# Designing a minibinder against a Sphingomonas SAM-dependent methyltransferase

The face covered here is a mixed one. Neighbouring strands and loops present a few greasy patches, one of them an exposed aromatic ring, among charged side chains of both signs. A short helical stretch near the start of the target chain lies at the edge. The target is a SAM-dependent methyltransferase from Sphingomonas, possibly one domain of it, and the binder is a 68-residue minibinder. Every structure and every outcome below was computed by a model scoring the interface; nothing was measured at the bench.

Target sequence: MSSVTSPEPDRTRPILHLALRRCGEGRASARTARQLPGSRGATHDPRWSAVTAVLAELRDQGRFAVRIVDADCGTGCLLINAVHHARALGFTAIEGHGIDGSPALIGRARAAADRVRDFGVGVTFEMADMAGALAAEQDLLPDIVLWQDSRADGARPETLRALEAGGAVVLGDRKPQDLGGRSA

Starting binder sequence: MSELEIAVELFRELLEIIEESDSEDKERDKKVLMRHAKRKFREYFKREGKSEEEFKKGWKEIVKEVLK

Predicted structure:
Amino acid sequence: MSSVTSPEPDRTRPILHLALRRCGEGRASARTARQLPGSRGATHDPRWSAVTAVLAELRDQGRFAVRIVDADCGTGCLLINAVHHARALGFTAIEGHGIDGSPALIGRARAAADRVRDFGVGVTFEMADMAGALAAEQDLLPDIVLWQDSRADGARPETLRALEAGGAVVLGDRKPQDLGGRSA
Amino acid sequence: MSELEIAVELFRELLEIIEESDSEDKERDKKVLMRHAKRKFREYFKREGKSEEEFKKGWKEIVKEVLK
Repeated sequence: MSSVTSPEPDRTRPILHLALRRCGEGRASARTARQLPGSRGATHDPRWSAVTAVLAELRDQGRFAVRIVDADCGTGCLLINAVHHARALGFTAIEGHGIDGSPALIGRARAAADRVRDFGVGVTFEMADMAGALAAEQDLLPDIVLWQDSRADGARPETLRALEAGGAVVLGDRKPQDLGGRSA
Repeated sequence: MSELEIAVELFRELLEIIEESDSEDKERDKKVLMRHAKRKFREYFKREGKSEEEFKKGWKEIVKEVLK
């Protein structure tokens, strides 16, 4: 337990300098690229290039804050790396929320997230049913929703449509070439 | 400076960055920051052994401090 009775006259100069360092530390912490050696890493996820492109576009539009929900997050690899990438792009407030039905996977995801110490970055994980958890997101819709459309237990189509209507970019893991034979 | 004081000042600085931006999405950015900060402070109060009631009271005071 920490002593919060700090009497030191807080000069705004150190505060501003600290805030700027924290914004830059996400960039300097490119070590997130080494996060999952030997397993399916974030850069191997079929959604990775789309996630990074959407994040870059949001920054180009002048966004400073972003909220990412991973509806089927597993051990959190993609989400945690996406959050660190958003930090490297200059987002100042980054919220990631991962949902998975497996207690074991959520436990591992939380352990991986414990190392995040940046005030502007937060990643939380919830053991929950995907459809119910996404429905509970009605108060503040995410900017990006990650999900695995290759799985049979995916989110309900109406929930995903509502998120898209609210402005969310919904990214599934089916490759466009798997869908490229469409007549439309 | 205490961890709490640092966090409050960072919250204020991040809000100021958004307020000073040219973004047409300022409302969105502020909502994301507020939700994010609330969770960060809840985690802090929980680590300090504070109850949910103590957190709710503290959060209201932090928001008033930062928004005024």

Two binder helices made the starting interface. On helix 1, Ala7, Leu10, Phe11 and Leu14 packed on target Phe119, with Leu14 and Ile17 also reaching target Thr92. Helix 2 supplied most of the polar contacts: binder Arg28 paired with target Asp143, Asp29 with target Arg63, and Arg35 and Arg39 with target Glu95. Between them, Val32 and Leu33 packed on nonpolar target residues. This was the first working design, and each set of swaps was made on the working design of the moment.

## 1. Leu33 to Arg, Arg35 to His, Arg39 to Leu

Against the target, the Arg33, His35, Leu39 form was predicted to perform worse than the working design, which stayed unchanged. All three positions are on helix 2. Arg33 gained hydrogen bonds to target Thr92, but both salt bridges to target Glu95 were lost: His35 kept only a hydrogen bond there, and Leu39 only packing. Losing that charge pairing probably hurt, though the pose also shifted and the swaps cannot be separated.

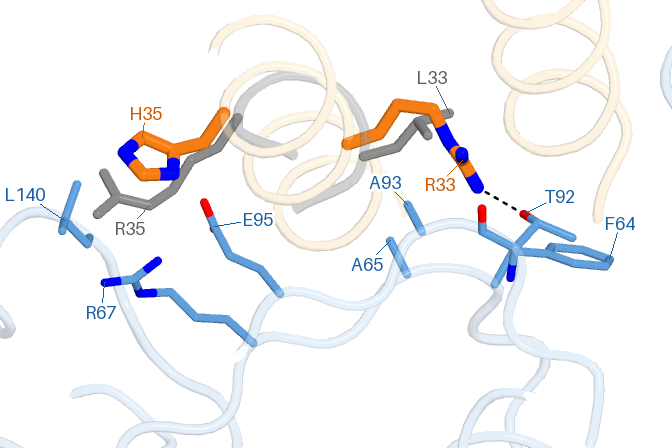
Close-up of Leu33 to Arg and Arg35 to His near target Thr92, Ala93 and Glu95, with old side chains gray, new ones orange and target residues blue. The close-ups each come from a single predicted structure, whose polar contacts are dashed; the discussion ignores those that don't recur across predictions.

## 2. Glu3 to Phe, Asp25 to Glu

With Glu3 to Phe and Asp25 to Glu made in this binder, predicted binding stayed about where it was, and the swaps were not carried forward. Position 3, on helix 1, had no steady target contact before or after. In the loop between the helices, Glu25 packed on target Arg63 as Asp25 had. The acidic charge was kept, which may be why the change was tolerated.

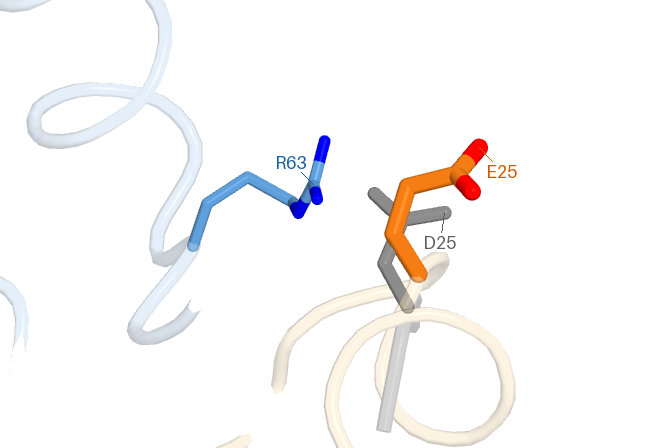
Close-up of Asp25 to Glu beside target Arg63.

## 3. Ser2 to Thr, Glu13 to Leu, Arg28 to Phe

In the Thr2, Leu13, Phe28 variant, the modelled interaction with the target was greatly weakened, so the working design stood. Positions 2 and 13 touched nothing steadily in either form. At the start of helix 2, Arg28 had formed a salt bridge with target Asp143 and a hydrogen bond to the backbone of target Leu141. Phe28 still packed on both residues, but an uncharged ring cannot replace the salt bridge, a likely part of the loss.

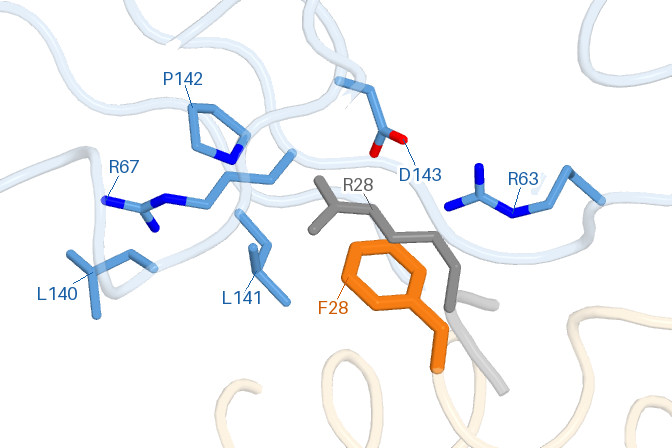
Close-up of Arg28 to Phe near target Arg63, Leu141 and Asp143.

## 4. Leu10 to Met, Ser21 to Lys

Against the target, the Met10, Lys21 form was predicted to perform worse than the working design, which was kept. Met10, on helix 1, packed on target Phe119 just as Leu10 had, and Lys21, in the loop, packed on target Phe64 just as Ser21 had. The listed contacts did not change, so they do not explain the drop.

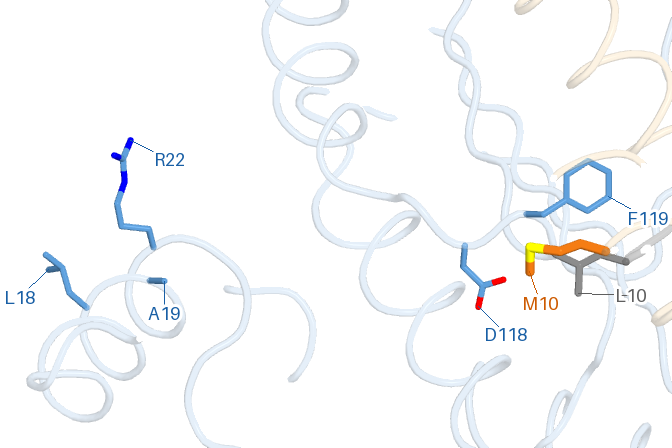
Close-up of Leu10 to Met near target Phe119.

## 5. Glu5 to Thr, Glu9 to Phe

With Glu5 to Thr and Glu9 to Phe in place, predicted binding held roughly level, and the working design was left alone. Both positions are on helix 1, and neither had a steady target contact before or after. With no contact to gain or lose, a flat result is unsurprising, even for a change as large as a charged side chain to an aromatic one.

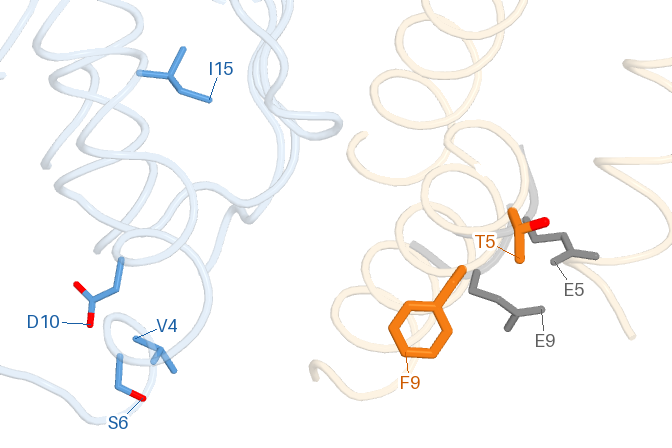
Close-up of Glu5 to Thr and Glu9 to Phe, with target Val4, Ser6, Asp10 and Ile15 drawn.

## 6. Glu5 to Asp, Leu10 to Gly, Lys40 to Phe

In the Asp5, Gly10, Phe40 variant, the interaction with the target was predicted to be weakened, and none of the swaps was kept. Position 5 made no steady contact. Gly10 left only a trace of the packing on target Phe119. On helix 2, Phe40 still packed on that ring but lost the hydrogen bonds Lys40 had made to the backbone of target Asp118 and Val121. Lost side-chain bulk and lost polar contacts could both have contributed.

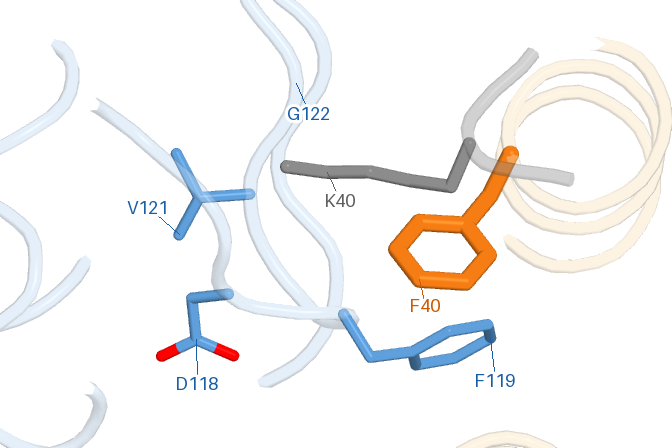
Close-up of Lys40 to Phe near target Asp118, Phe119 and Val121.

## 7. Leu10 to Ile, Arg28 to Pro, Lys40 to Glu

Against the target, the Ile10, Pro28, Glu40 form was predicted to perform far worse than the working design, which remained in place. The model could not settle on a placement for this binder, so its new contacts cannot be read. Before the swaps, Leu10 packed on target Phe119, Arg28 paired with target Asp143, and Lys40 bonded to target backbone. Removing two positive charges from helix 2 may have mattered, but the blame cannot be divided.

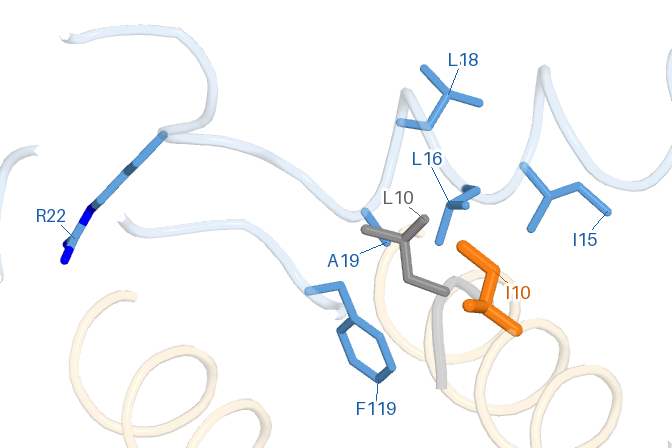
Close-up of Leu10 to Ile near target Ile15, Leu16 and Phe119.

## 8. Met1 to Asn, Arg39 to Glu

With Met1 to Asn and Arg39 to Glu made together, predicted binding went down, and the working design did not change. Position 1 had no steady contact in either form. On helix 2, Arg39 had formed a salt bridge with target Glu95 and packed on target Thr124; Glu39 held neither contact. Two acidic side chains would be expected to repel, which fits the loss. New contacts from Arg28 did not make up for it.

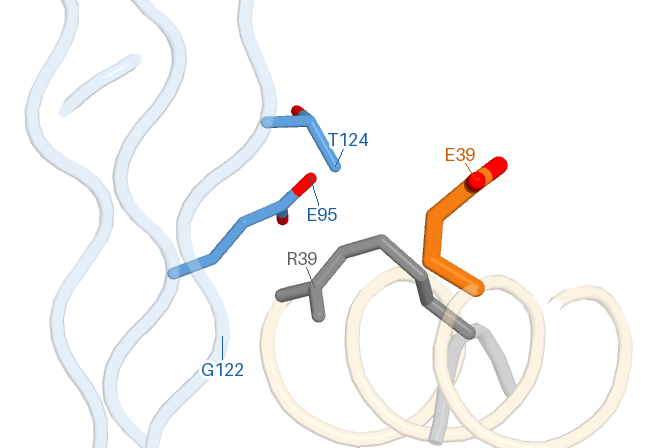
Close-up of Arg39 to Glu near target Glu95 and Thr124.

## 9. Phe11 to Glu, Asp25 to Glu

In the Glu11, Glu25 variant, the modelled interaction with the target was severely weakened, so neither swap was adopted. Phe11, on helix 1, had packed on target Phe119, while Glu11 made no steady contact. The pose shifted, and Leu14 and Phe41 also lost their packing on that ring. Asp25 to Glu had been tolerated alongside another swap, which points toward position 11 without proving it. A charged side chain is a poor replacement for an aromatic one against a ring.

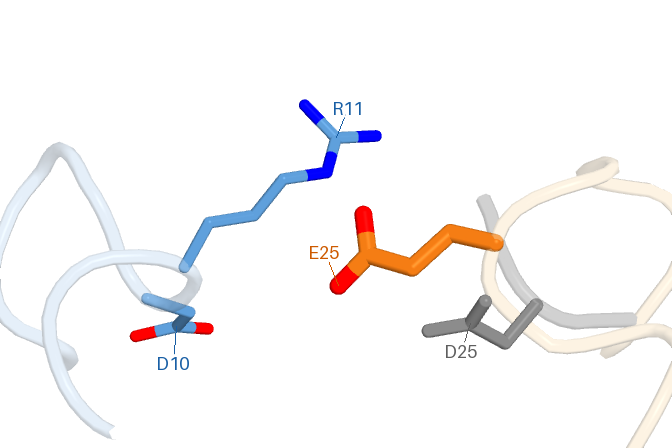
Close-up of Asp25 to Glu, with the old binder laid onto the new pose and target Asp10 and Arg11 drawn.

## 10. Leu14 to Lys, Asp22 to Asn

Against the target, the Lys14, Asn22 form was predicted to perform better than the working design and replaced it. On helix 1, Leu14 had packed on target Thr92 and Phe119. Lys14 kept both contacts, added packing on target Gly120, and hydrogen-bonded to the side chain and backbone of Thr92. A long chain with a charged end can pack and bond at once, a plausible source of the gain. Position 22, in the loop, had no steady contact.

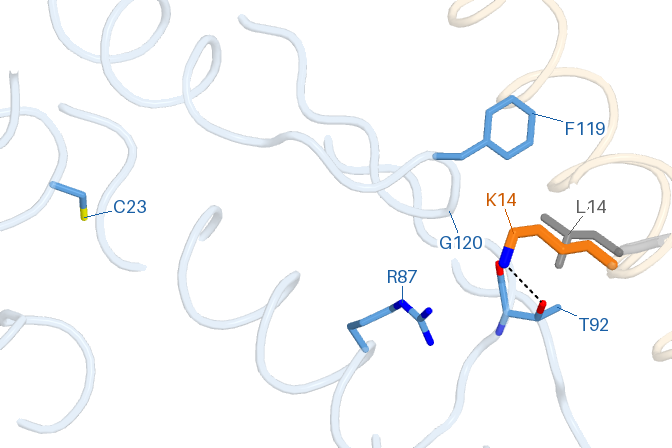
Close-up of Leu14 to Lys near target Thr92, Phe119 and Gly120.

## 11. Lys31 to Arg, Tyr44 to Ile

With Lys31 to Arg and Tyr44 to Ile added, predicted binding went up, and both swaps joined the working design. On helix 2, Arg31 kept the packing on target Leu140 and gained a hydrogen bond to the backbone of target Asp139. That extra polar contact may have helped. Position 44, further along the helix, touched nothing steadily before or after, so the contacts assign it no role.

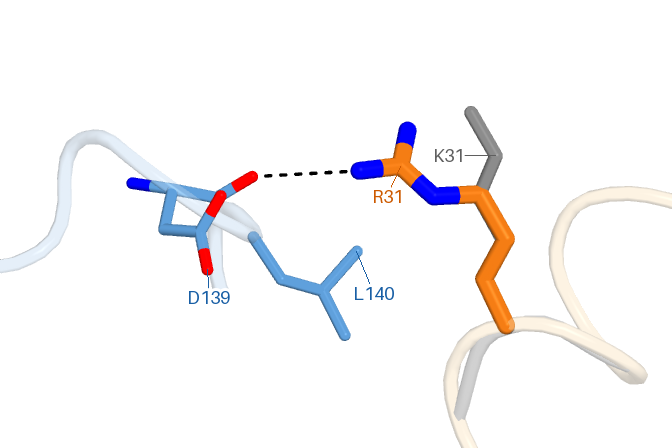
Close-up of Lys31 to Arg near target Asp139 and Leu140, with the old binder laid onto the new pose.

## 12. Glu19 to Leu, Val32 to Ile, Ala37 to Gln

In the Leu19, Ile32, Gln37 variant, the interaction with the target was predicted to be strengthened, and all three swaps were carried forward. On helix 2, Val32 had packed on target Ala65, Val66 and Leu140; Ile32 packed on Ala65, Val66 and Arg67. Leu19 and Gln37 made no steady contact. Elsewhere, Leu10 gained packing on target Ile15 and Leu16, while Ala7 and Phe11 lost theirs on target Phe119. The larger nonpolar side chain at 32 may have helped, but the swaps were not tested apart.

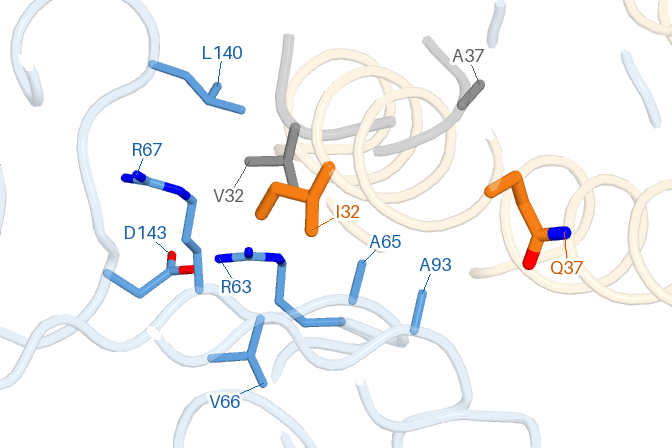
Close-up of Val32 to Ile and Ala37 to Gln near target Ala65, Val66 and Arg67.

## 13. Leu10 to Asp, Arg28 to Phe, Arg31 to His

Against the target, the Asp10, Phe28, His31 form was predicted to perform far worse than the working design, which was retained. The model gave no dependable placement, so only the old contacts are informative. Leu10 had packed on target Ile15, Leu16 and Phe119, Arg28 had paired with target Asp143, and Arg31 had packed on target Leu140. An acidic group suits that nonpolar patch poorly, one possible reason among three swaps.

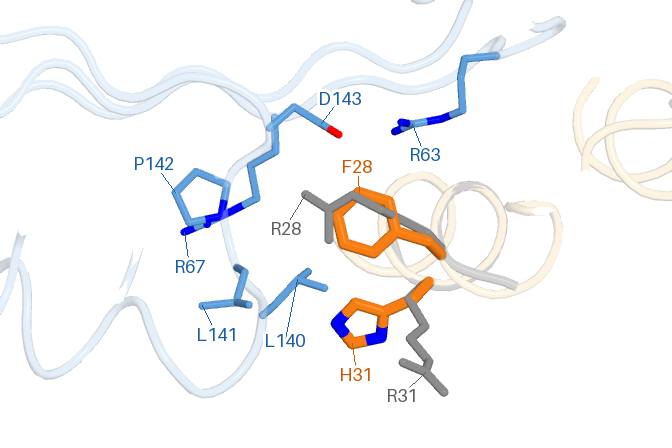
Close-up of Arg28 to Phe and Arg31 to His near target Leu140, Leu141 and Asp143, with the variant laid onto the earlier design's pose.

## 14. Arg28 to Trp, His36 to Asn

With Arg28 to Trp and His36 to Asn made in this binder, predicted binding fell sharply, and the working design stayed put. Trp28 packed on target Arg63, Leu141 and Asp143 and hydrogen-bonded to Asp143, but the salt bridge was gone. Further along helix 2, Asn36 kept the hydrogen bond to target Glu95 and lost packing on target Gly120 and Val121. The missing positive charge at 28 is one likely cost; the share due to 36 is unknown.

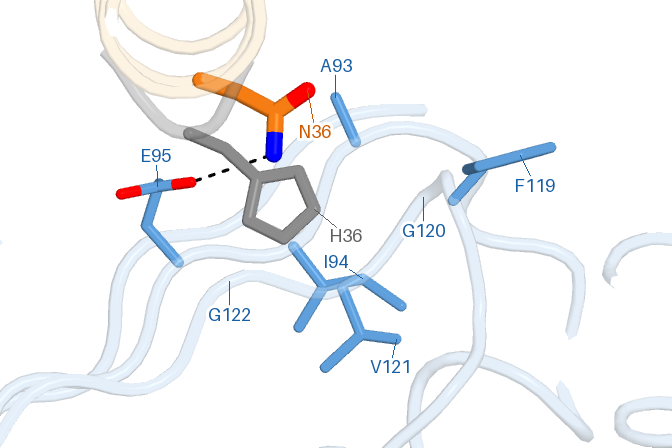
Close-up of His36 to Asn near target Ala93, Glu95, Gly120 and Val121.

## 15. Asn22 to Glu, Leu33 to Arg, His36 to Lys

In the Glu22, Arg33, Lys36 variant, the modelled interaction with the target was greatly weakened, and no swap was kept. Arg33 hydrogen-bonded to the backbone of target Thr92, and Lys36 to that of target Asp118, Phe119 and Val121. Yet the pose shifted, and Leu10 lost its packing on target Ile15, Leu16 and Phe119. The new polar contacts apparently did not repay the lost nonpolar ones. Position 22 had barely met the target.

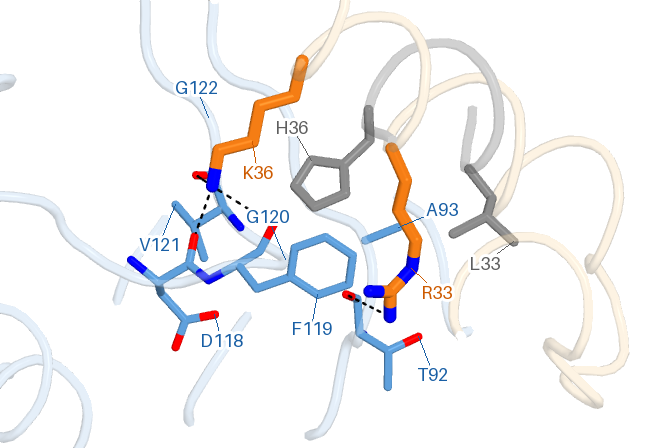
Close-up of Leu33 to Arg and His36 to Lys near target Thr92, Asp118, Phe119 and Val121.

## 16. Asp29 to Trp, Arg35 to Tyr

Against the target, the Trp29, Tyr35 form was predicted to perform far worse than the working design, which was unchanged. Both positions are on helix 2. Asp29 had formed a salt bridge with target Arg63 and hydrogen bonds to the backbone of target Phe64 and Ala65; Arg35 had by now paired with target Asp139. The model found no reliable placement for the new form. Both swaps removed a charge that had a partner, which probably counted against them.

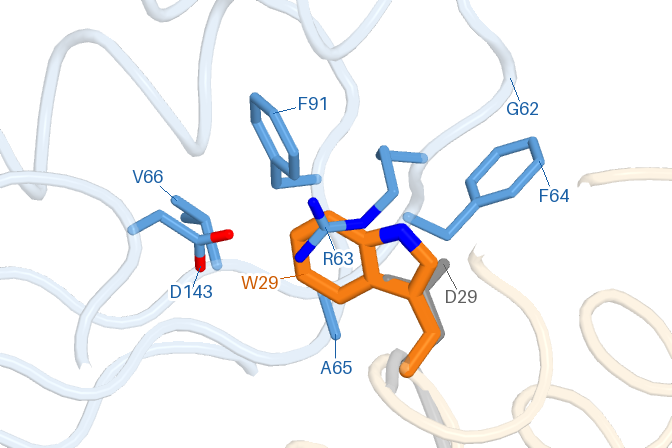
Close-up of Asp29 to Trp near target Arg63, Phe64 and Ala65, with the variant laid onto the earlier design's pose.

## 17. Asp29 to Arg, Arg35 to Phe

With Asp29 to Arg and Arg35 to Phe in place, predicted binding dropped steeply, and the working design was kept. Again the placement was too uncertain for new contacts to be read. Arg29 would bring a positive charge to the place where Asp29 had paired with target Arg63, so repulsion is a reasonable suspicion. Phe35 could not form the salt bridge to target Asp139, and the two effects remain tangled.

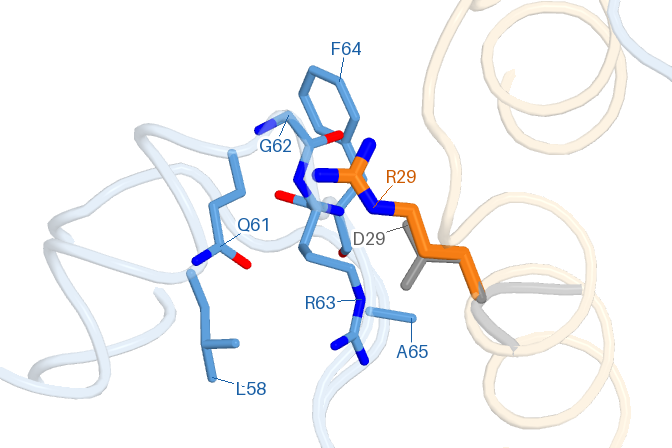
Close-up of Asp29 to Arg near target Arg63, Phe64 and Ala65, with the variant laid onto the earlier design's pose.

## 18. Leu33 to Gln, Arg35 to Trp

In the Gln33, Trp35 variant, the interaction with the target was predicted to be much weaker, and the working design stood. Gln33 made only fleeting contact with target Ala65 and Ala93, where Leu33 had packed on Ala93. Trp35 packed on target Arg67 and Leu140 but lost the salt bridge to target Asp139. Leu10 also lost its packing on target Ile15 and Leu16. A polar side chain at 33 and an uncharged one at 35 are both plausible causes.

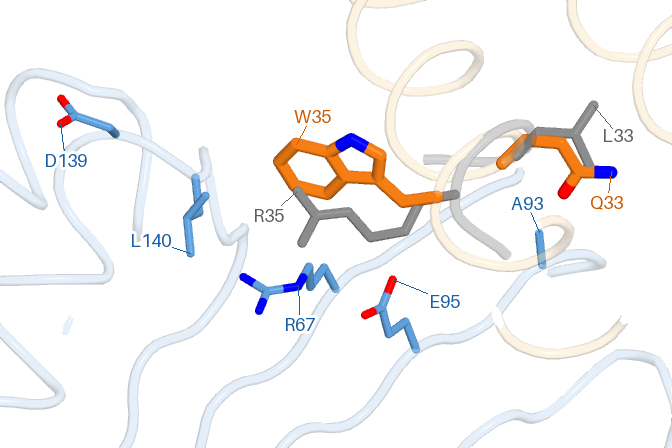
Close-up of Leu33 to Gln and Arg35 to Trp near target Arg67, Ala93, Asp139 and Leu140.

## The best design and what this target wants

The best design was the one reached with Leu19, Ile32 and Gln37, which also carries Lys14, Asn22, Arg31 and Ile44. It was predicted to bind far better than the starting design.

Final binder sequence: MSELEIAVELFREKLEIILESNSEDKERDKRILMRHQKRKFREIFKREGKSEEEFKKGWKEIVKEVLK

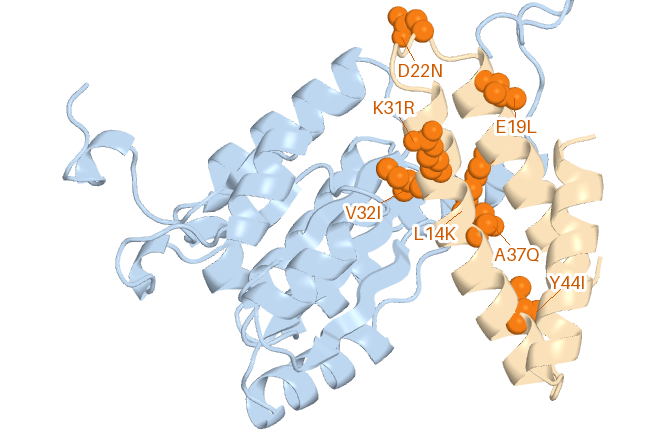
The whole final complex, with the target pale blue, the binder pale orange and the side chains that differ from the start shown as orange spheres.

On helix 1, the predictions favor a nonpolar side chain at 10, where Leu met target Ile15, Leu16 and Phe119; every replacement tried there came in a losing set. They favor Lys at 14, which both packs and hydrogen-bonds. In the final model, Glu16 and Glu20 also pair with target Arg13, though neither was varied.

Helix 2 appears to want charges matched to their partners: Arg at 28 for target Asp143, Asp at 29 for target Arg63, Arg at 35 for target Asp139, and Arg at 39 for target Glu95. No replacement at these positions held its ground, aromatic ones included, although other swaps always came along. Arg at 31 and Ile at 32 arrived in winning sets. Leu at 33, His at 36 and Lys at 40 are best kept on present evidence.

What to avoid, on these predictions, is reversing a paired charge, trading a salt bridge for an aromatic ring, or putting polar groups against the nonpolar patches. Positions 3, 5 and 9 seem freer, since swaps there made no steady contact and could leave predicted binding about level.